User: The target is a DUF4177 domain-containing protein from Hymenobacter: MFKYFTFSLLLLLSTPGYTTPAVAKATAPATATEQYCIVNAVGQADGKAAIKLVVGNRYISGQLMEAAQVNSCSYEVDALNYLATCGWQVISIVPYQFEQGPGTRYILRRVAQ

The starting binder is a nanobody, numbered sequentially along its chain: QVQLVESGGGLVQAGGSLRLSCAASGYPLDTYNVGWFRQAPGKEREGVAAMTAIKGIALYADSVKGRFTISRDKGKNTVYLQMDSLKPEDTATYYCAARFPGSPRPQPEHWGQGTQVTVSS

Structure prediction before any mutation:
């Protein structure tokens, strides 16, 4: 690592554009934070899904109505599209075996609003 | 379009009950996600209870589960918050709010004027 990057040691061999992706994670201001949520979707016999927004123990303003909307969806795409209008981005899609049956777990992220 | 009017607030002793109403005009309220929010002086506004558009699935903040019940009456175009076992910390201005499921924003589009609930010890 350092040997091949050592000349790049601080930029000696690196190109200017090469460093921009590595610096993309600038720290947000102290009052702004990233939030995460999880959507669990369990397949049902009729081709629909039982969908639930999972939030942590801490309640966040506005998430109660988001959970209500997501939990009313019968198709995963409707829940995800709704969450996109709320600023959520899917960052991970995980096949998952729930107690009720096979399904999918989505991990989403957004900057605090 | 949709106009929301809350009523039913007042002064009540701890352990008592109140029923808040949110009467809607201009459009069927059951096509909206509807929520009750509250704000005490010096605190951030917080969600208390919500009911989904169409299916009417109720959700509650942990602090009020088992004590508060949201319901609606489609015929009266009205949403209710039954508040039982009231505590002094429930003292706040309570607001009804409605959000269209297809809205491009996460915030409710329509808010009532608020009704004061004061719970004395």
């Amino acid at each position: 690592m350092f040997k091949y990057f050592t000349f790049s040691l601080l930029l000696l061999l690196s190109t200017p554009g090469y460093t921009t992706p590595a610096v993309a994670k600038a720290t947000a201001p102290a009052t702004a934070t990233e939030q995460y949520c999880i959507v669990n979707a369990v397949g049902q016999a009729d081709g629909k899904a039982a969908i639930k927004l999972v939030v942590g123990n801490r309640y966040i303003s506005g998430q109660l109505m988001e959970a209500a909307q997501v939990n009313s969806c019968s198709y995963e795409v409707d829940a995800l599209n709704y969450l996109a209008t709320c600023g959520w981005q899917v960052i991970s899609i995980v096949p998952y075996q729930f107690e009720q049956g096979p399904g999918t777990r989505y991990i989403l992220r957004r900057v605090a609003q | 379009q949709v106009q929301l009017v809350e009523s039913g607030g007042g002064l009540v002793q701890a352990g008592g009950s109140l029923r808040l109403s949110c009467a809607a005009s201009g459009y069927p309220l059951d096509t909206y996600n509807v929520g009750w929010f509250r704000q005490a002086p010096g605190k951030e506004r917080e969600g208390v209870a919500a009911m989904t558009a169409i299916k009417g699935i109720a959700l509650y903040a942990d602090s009020v589960k088992g004590r508060f019940t949201i319901s609606r009456d489609k015929g009266k175009n009205t949403v209710y918050l039954q508040m039982d076992s009231l505590k002094p910390e429930d003292t706040a201005t309570y607001y009804c709010a409605a959000r269209f499921p297809g809205s491009p924003r996460p915030q409710p589009e329509h808010w009532g004027q608020g009704t004061q609930v004061t719970v004395s010890s």

Where is the site?

Advisor: It centres on the target's helical residues Leu64 to Ser72, Tyr82, Thr85 and Cys86, with nearby loop and strand residues. All structures and binding changes here are computed, not measured. Each variant is compared with the parent, the best design so far.

User: Binder Ala50 packs on target Leu64 and Met65, Lys55 hydrogen-bonds to target Ser72's backbone, and Gly35 and Ala97 graze Met65. Characterise the effect of Gly35→Met/Ala50→Glu/Lys55→His/Ala97→Phe.

Advisor: Unfavourable: predicted binding suffers, and no reliable pose emerges. Added bulk and charge may suit the hydrophobic patch poorly, but no single replacement can be blamed.

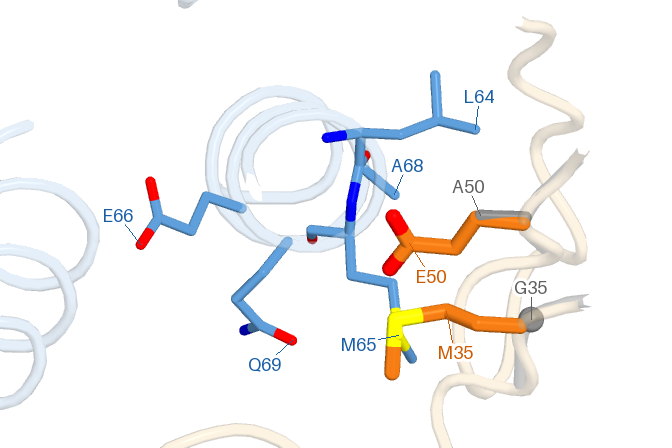
Ala50→Glu and Gly35→Met overlaid on the parent's pose near Leu64 and Met65, with old side chains gray, new ones orange and target residues blue. These views use one predicted model apiece and draw its polar contacts as dashes; the discussion ignores those that don't recur across predictions.

User: Binder Leu59 rests on target Ala67 and Ala68, and Arg99 packs against and hydrogen-bonds to target Tyr82. Does Gly35→Ser/Lys55→Tyr/Leu59→Asn/Arg99→Lys improve affinity?

Advisor: No, predicted affinity drops, and the placement is uncertain. Losing leucine's nonpolar surface or arginine's hydrogen-bonding group could contribute.

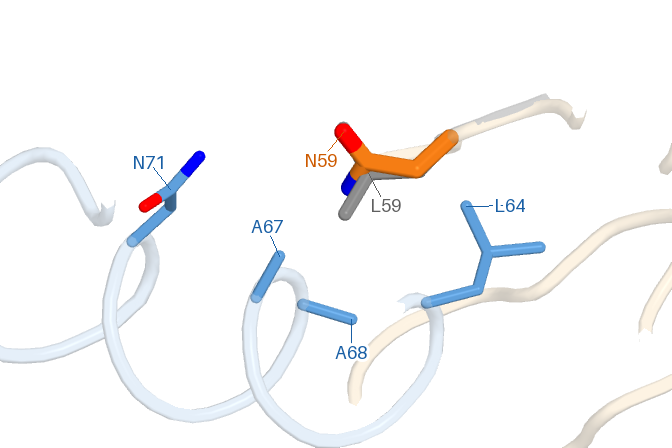
Leu59→Asn overlaid on the parent's pose near Leu64, Ala67 and Ala68.

User: In the binder's CDR3, Pro101 brushes target Gln69 and Tyr82, Ser103 brushes Thr85, and Pro108 brushes Met65. Is Gly35→Ser/Pro101→Ile/Ser103→Phe/Pro108→Val predicted to bind more strongly?

Advisor: No, it appears to bind more weakly, again without a dependable pose. Removing two prolines might loosen the loop.

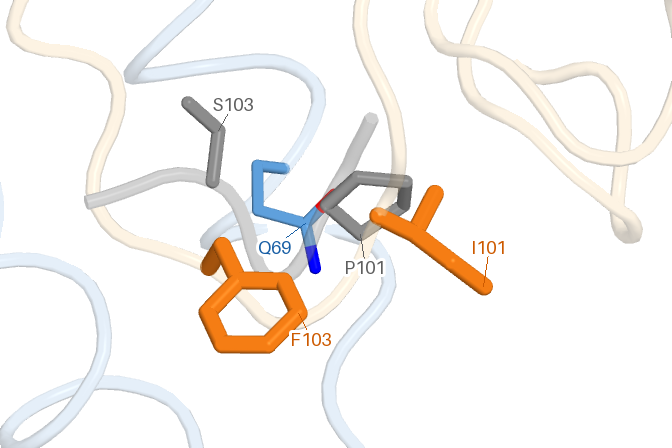
Pro101→Ile and Ser103→Phe overlaid on the parent's pose near Gln69.

User: Binder Pro106 packs on target Cys86. What is the effect of Pro106→Glu?

Advisor: Neutral: predicted binding is essentially unaltered. The pose is too uncertain to explain why, and the parent stays.

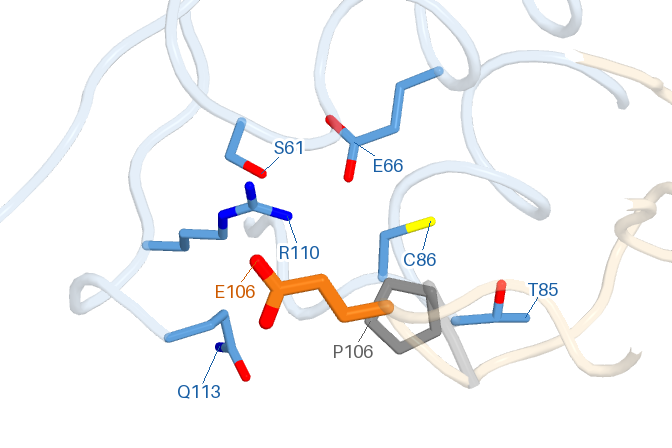
Pro106→Glu overlaid on the parent's pose near Thr85, Cys86 and Arg110.

User: Binder Asn33 hydrogen-bonds to target Gln69, and Arg105 grazes target Thr85. Does Asn33→Arg/Arg99→Leu/Pro101→Leu/Arg105→Lys improve affinity?

Advisor: No, predicted affinity is steady. With no trustworthy pose, this says little about the individual positions.

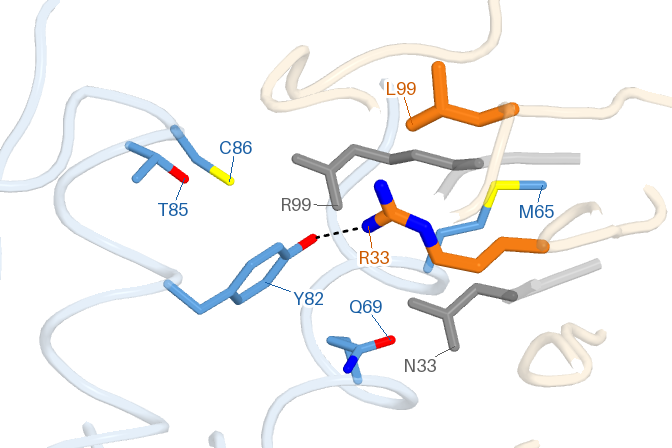
Asn33→Arg and Arg99→Leu near Met65, Gln69 and Tyr82.

User: Is Asn33→Val, at that same CDR1 contact with target Gln69, predicted to bind more strongly?

Advisor: Yes, it appears to, and it becomes the parent. Valine packs on target Met65, Ala68 and Gln69, while binder Ala53 gains a backbone hydrogen bond to Ser72. A compact nonpolar group probably suits this helix face better than an amide.

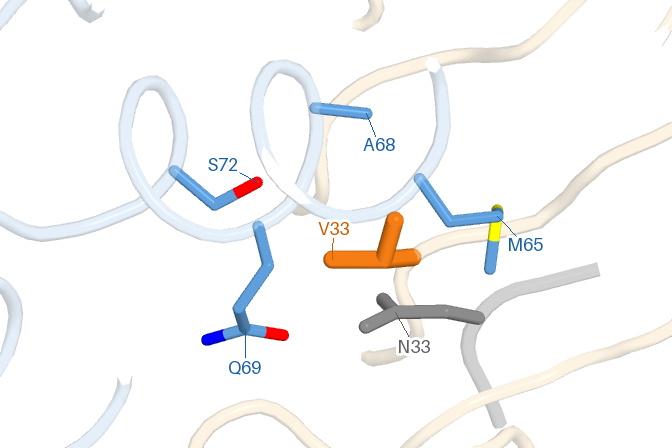
Asn33→Val beside Met65, Ala68 and Gln69.

User: Binder Thr52 now packs on target Ala68, Asn71 and Ser72, and Val34 skims Met65. Characterise Val33→Met/Val34→Ala/Thr52→Arg/Ala53→Ser.

Advisor: Strongly unfavourable: predicted binding suffers greatly, with no reliable pose. Long side chains at 33 and 52 may crowd the helix, though neither is isolated.

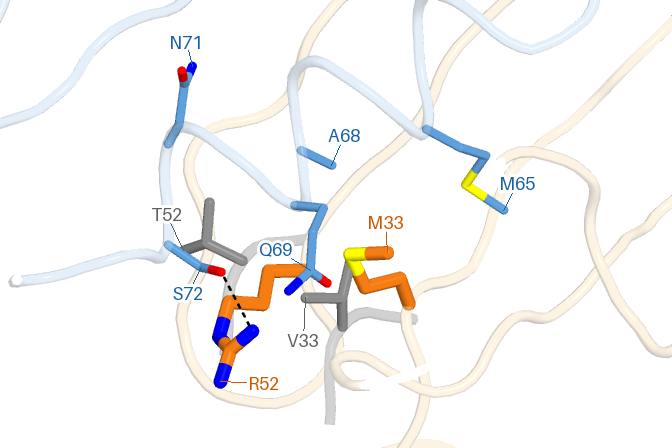
Val33→Met and Thr52→Arg near Met65, Ala68, Gln69 and Ser72.

User: Does Thr52→Ser, at that same CDR2 contact, improve affinity?

Advisor: Yes, predicted affinity improves greatly, making this the parent. The pose shifts and Ser52 packs on target Ala68 and Gln69. Binder Ala53 moves its backbone hydrogen bond from Ser72 to Gln69, Ala50 gains packing on Met65, and Lys55 bonds to Ser72's backbone. Removing a methyl group seems to let CDR2 settle against the helix.

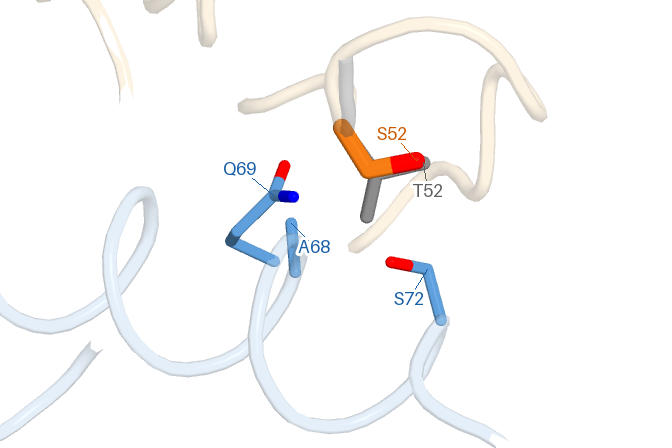
Thr52→Ser near Ala68, Gln69 and Ser72, with the old binder overlaid on the new pose.

User: Binder Leu59 covers target Leu64, Ala67 and Ala68. Pro101 packs on Tyr82 and makes a backbone hydrogen bond to Thr85, which Pro104 grazes. Is Val34→Gly/Leu59→Pro/Pro101→Glu/Pro104→Val predicted to bind more strongly?

Advisor: No, it appears to bind far more weakly. Pro59 keeps the same partners, but Glu101 bonds through its backbone to target Gln69 instead. The pose shifts, costing binder Ser52 and Ala53 their hold on Gln69. The glycine and proline changes may disturb the backbone.

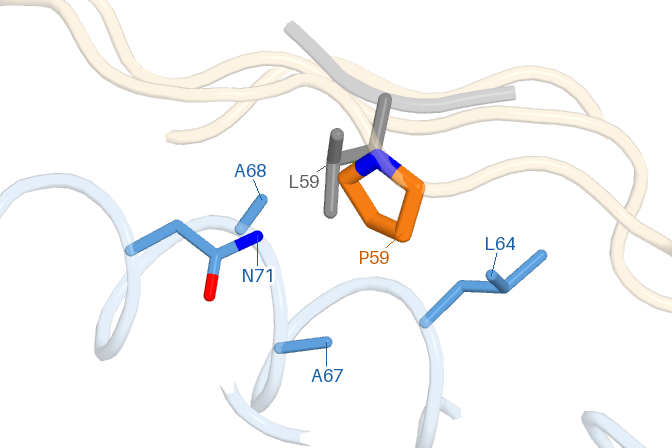
Leu59→Pro beside Leu64, Ala67 and Ala68.

User: Binder Arg105 only brushes target Thr85. What does Arg105→Thr do?

Advisor: Predicted binding is unaltered. Threonine's contact is just as faint, suggesting a peripheral position.

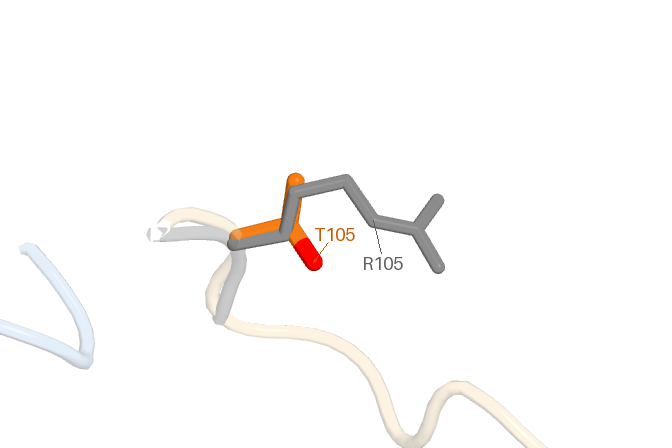
Arg105→Thr, with no target residue close enough to draw.

User: Binder Asp30 has no lasting target contact. Does Asp30→Ser improve affinity?

Advisor: No, predicted affinity is steady. Serine makes none either, so the lost charge probably matters little.

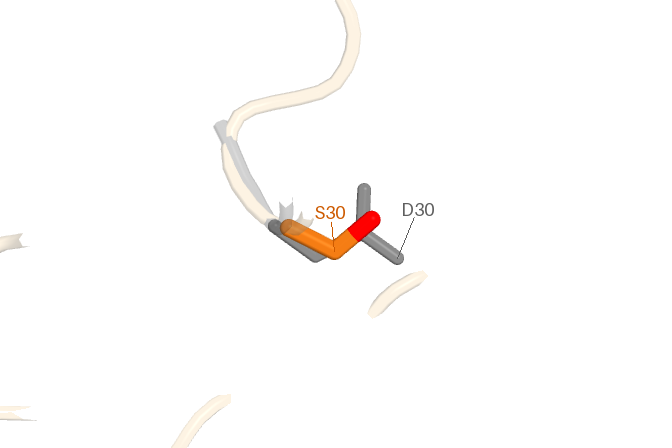
Asp30→Ser, with no target residue in range.

User: Binder Ile57 packs on target Ser72, while Thr31 is off the interface. Is Thr31→Asn/Ile57→Val/Pro101→Val/Ser103→Asp predicted to bind more strongly?

Advisor: No, it appears comparable, so the parent stays. Val57 keeps the Ser72 contact, and Val101 packs on target Gln69 and Tyr82. Binder Arg99 gains packing on Cys86 but loses a hydrogen bond to Thr85 and nears the target's like-charged Arg110. Gains and losses may cancel.

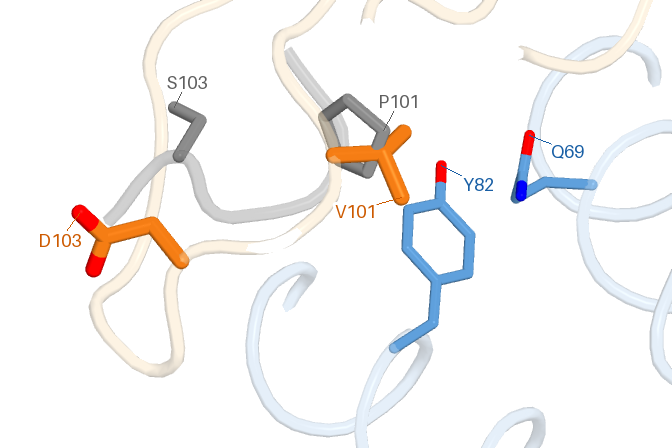
Pro101→Val and Ser103→Asp near Gln69 and Tyr82.

User: Characterise Pro104→Arg, where the binder skims target Thr85.

Advisor: Neutral: predicted binding is unaltered. Arginine also only skims Thr85, and binder Pro101 loses its backbone hydrogen bond there at little apparent cost.

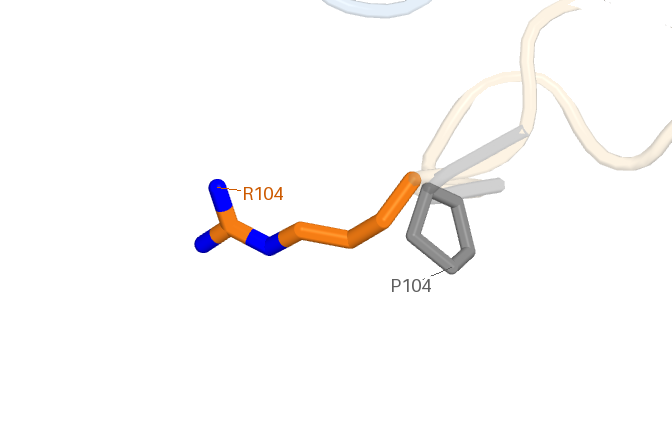
Pro104→Arg, with no target residue near enough to show.

User: Binder Val33 packs on target Met65 and Gln69, and Arg99 hydrogen-bonds to Thr85's side chain and backbone. Does Val33→Ile/Gly35→Ser/Ile57→Glu/Arg99→Leu improve affinity?

Advisor: No, predicted affinity drops sharply. Ile33 packs on target Ala68 and Gln69, Ser35 on Met65 and Leu99 on Gln69, while Glu57 hydrogen-bonds to Asn71. The pose shifts and binder Ser52 loses its packing. Leucine cannot replace arginine's hydrogen bonds, which may be part of the cost.

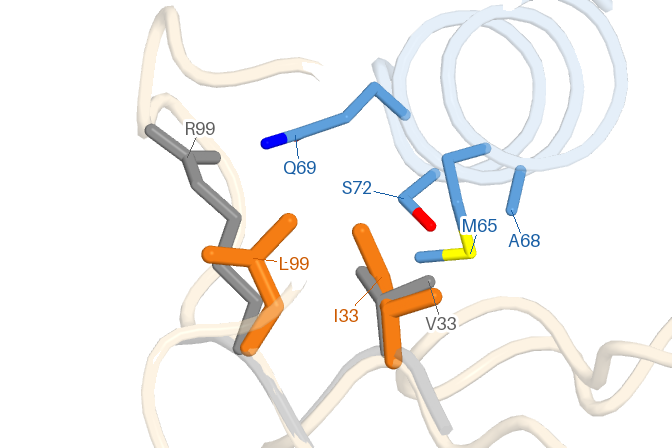
Val33→Ile and Arg99→Leu near Met65, Ala68 and Gln69, with the old binder overlaid on the new pose.

User: Binder Pro28 makes no stable target contact. Is Pro28→Asn predicted to bind more strongly?

Advisor: No, it appears comparable. Asparagine likewise stays off the interface.

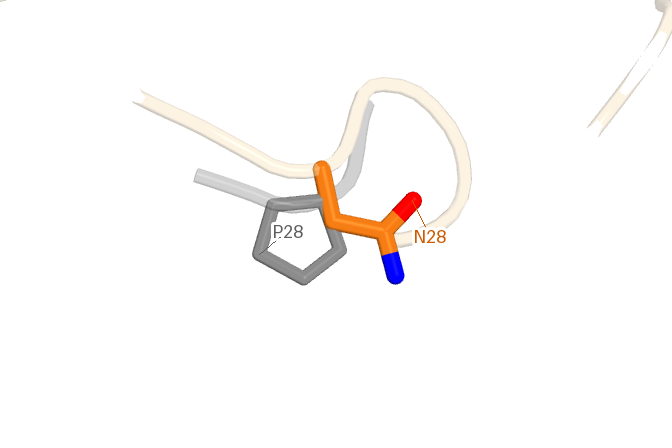
Pro28→Asn, with no target residue within drawing range.

User: What is the effect of Arg99→Tyr, where the binder hydrogen-bonds to target Thr85?

Advisor: Strongly unfavourable: predicted binding suffers greatly. Tyrosine packs on target Met65, Gln69 and Tyr82 and hydrogen-bonds to Tyr82, but the Thr85 bonds vanish. The pose shifts, stripping contacts from binder Ala50 and Ser52. Arginine's reach and multiple donors seem to support the parent's pose.

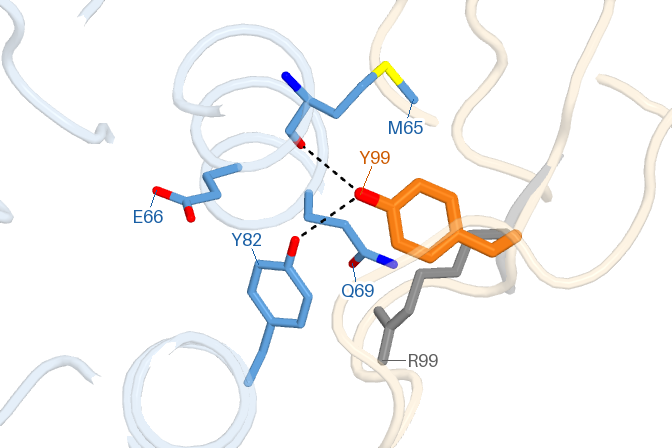
Arg99→Tyr near Met65, Gln69 and Tyr82, with the old binder overlaid on the new pose.

User: Binder Ala50 sits on target Leu64 and Met65. Does Ala50→Leu improve affinity?

Advisor: No, predicted affinity drops steeply. Leucine adds a contact with target Ala68, but the pose shifts. Binder Phe37 loses Met65, and Ser52 trades Ala68 and Gln69 for Ser72. The position probably lacks room for a larger side chain, even a hydrophobic one.

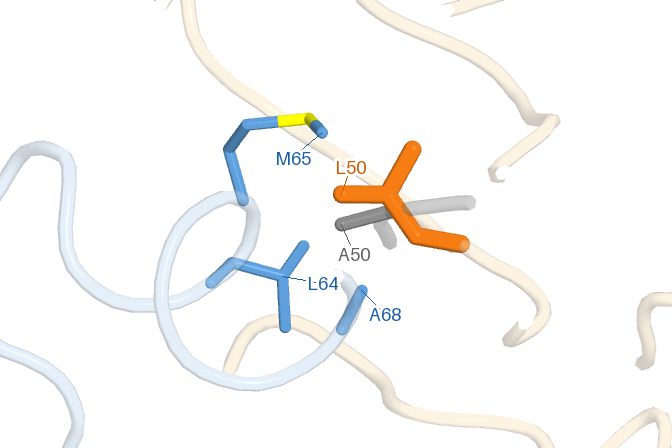
Ala50→Leu beside Leu64, Met65 and Ala68.

User: Binder Ile57 touches target Ser72 and Pro104 grazes Thr85, while Phe100 and Glu109 make no steady contact. Is Ile57→Val/Phe100→Ser/Pro104→Arg/Glu109→Asp predicted to bind more strongly?

Advisor: Yes, it appears to, and it becomes the parent. The replaced positions keep much the same contacts. Binder Arg99 gains a hydrogen bond to target Tyr82, while Pro101 lets go of Tyr82 and Thr85. CDR3 may rearrange slightly, but no single replacement can be credited.

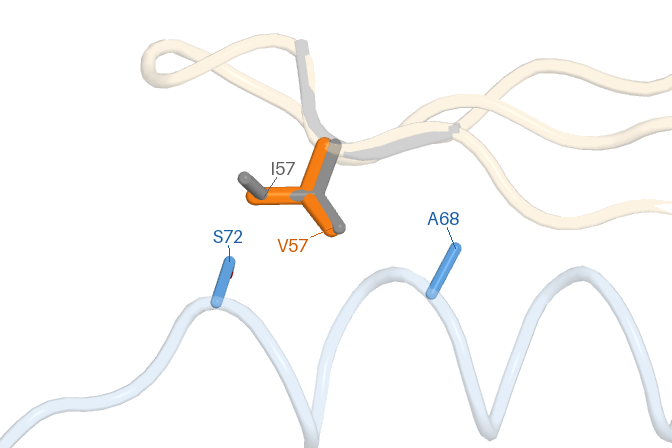
Ile57→Val near Ala68 and Ser72.

User: Binder Ser52 packs on target Gln69. Characterise Ser52→Gly.

Advisor: Neutral: predicted binding is unaltered, and the parent stays. Glycine only grazes target Ala68, Gln69 and Ser72. Binder Val57 gains a backbone hydrogen bond to Ser72 as Lys55 loses its bond there. Smallness seems to matter more at 52 than the hydroxyl.

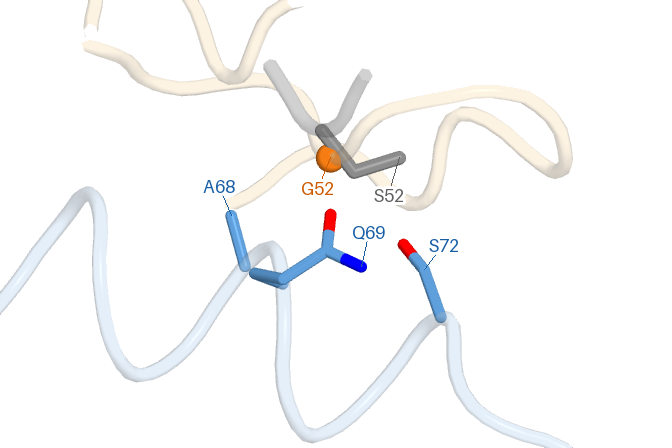
Ser52→Gly near Ala68, Gln69 and Ser72.

User: Which design is best overall?

Advisor: The one carrying Asn33→Val/Thr52→Ser/Ile57→Val/Phe100→Ser/Pro104→Arg/Glu109→Asp, which has a confidently modelled interface and is predicted to bind far better than the start: QVQLVESGGGLVQAGGSLRLSCAASGYPLDTYVVGWFRQAPGKEREGVAAMSAIKGVALYADSVKGRFTISRDKGKNTVYLQMDSLKPEDTATYYCAARSPGSRRPQPDHWGQGTQVTVSS

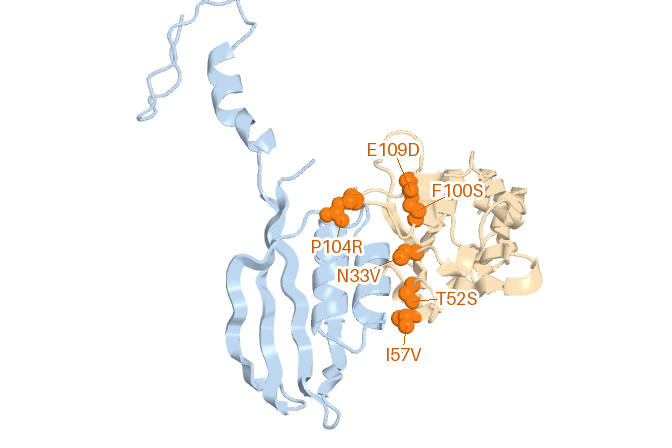
The final complex, with the target pale blue, the binder pale orange and the changed side chains as orange spheres.

User: What does this target want from a binder?

Advisor: The predictions favour a close nonpolar fit over target Leu64, Met65, Ala67 and Ala68, supplied by binder Val33, Phe37, Ala50, Leu59 and Pro108. They favour compact valine at 33, alanine at 50, and serine or glycine at 52. In the best model, binder Ala53's backbone hydrogen-bonds to target Gln69, Lys55 bonds to Ser72 and Ser74, and Pro106 packs on Cys86 and Gln113. Arginine is favoured at 99, where it bonds to target Tyr82 and Thr85.

Binder positions 28, 30, 104 and 105 appear tolerant. The predictions disfavour extra bulk at 50 or 52 and an aromatic ring at 99, since added contacts seem not to compensate for displacing CDR2 from the helix.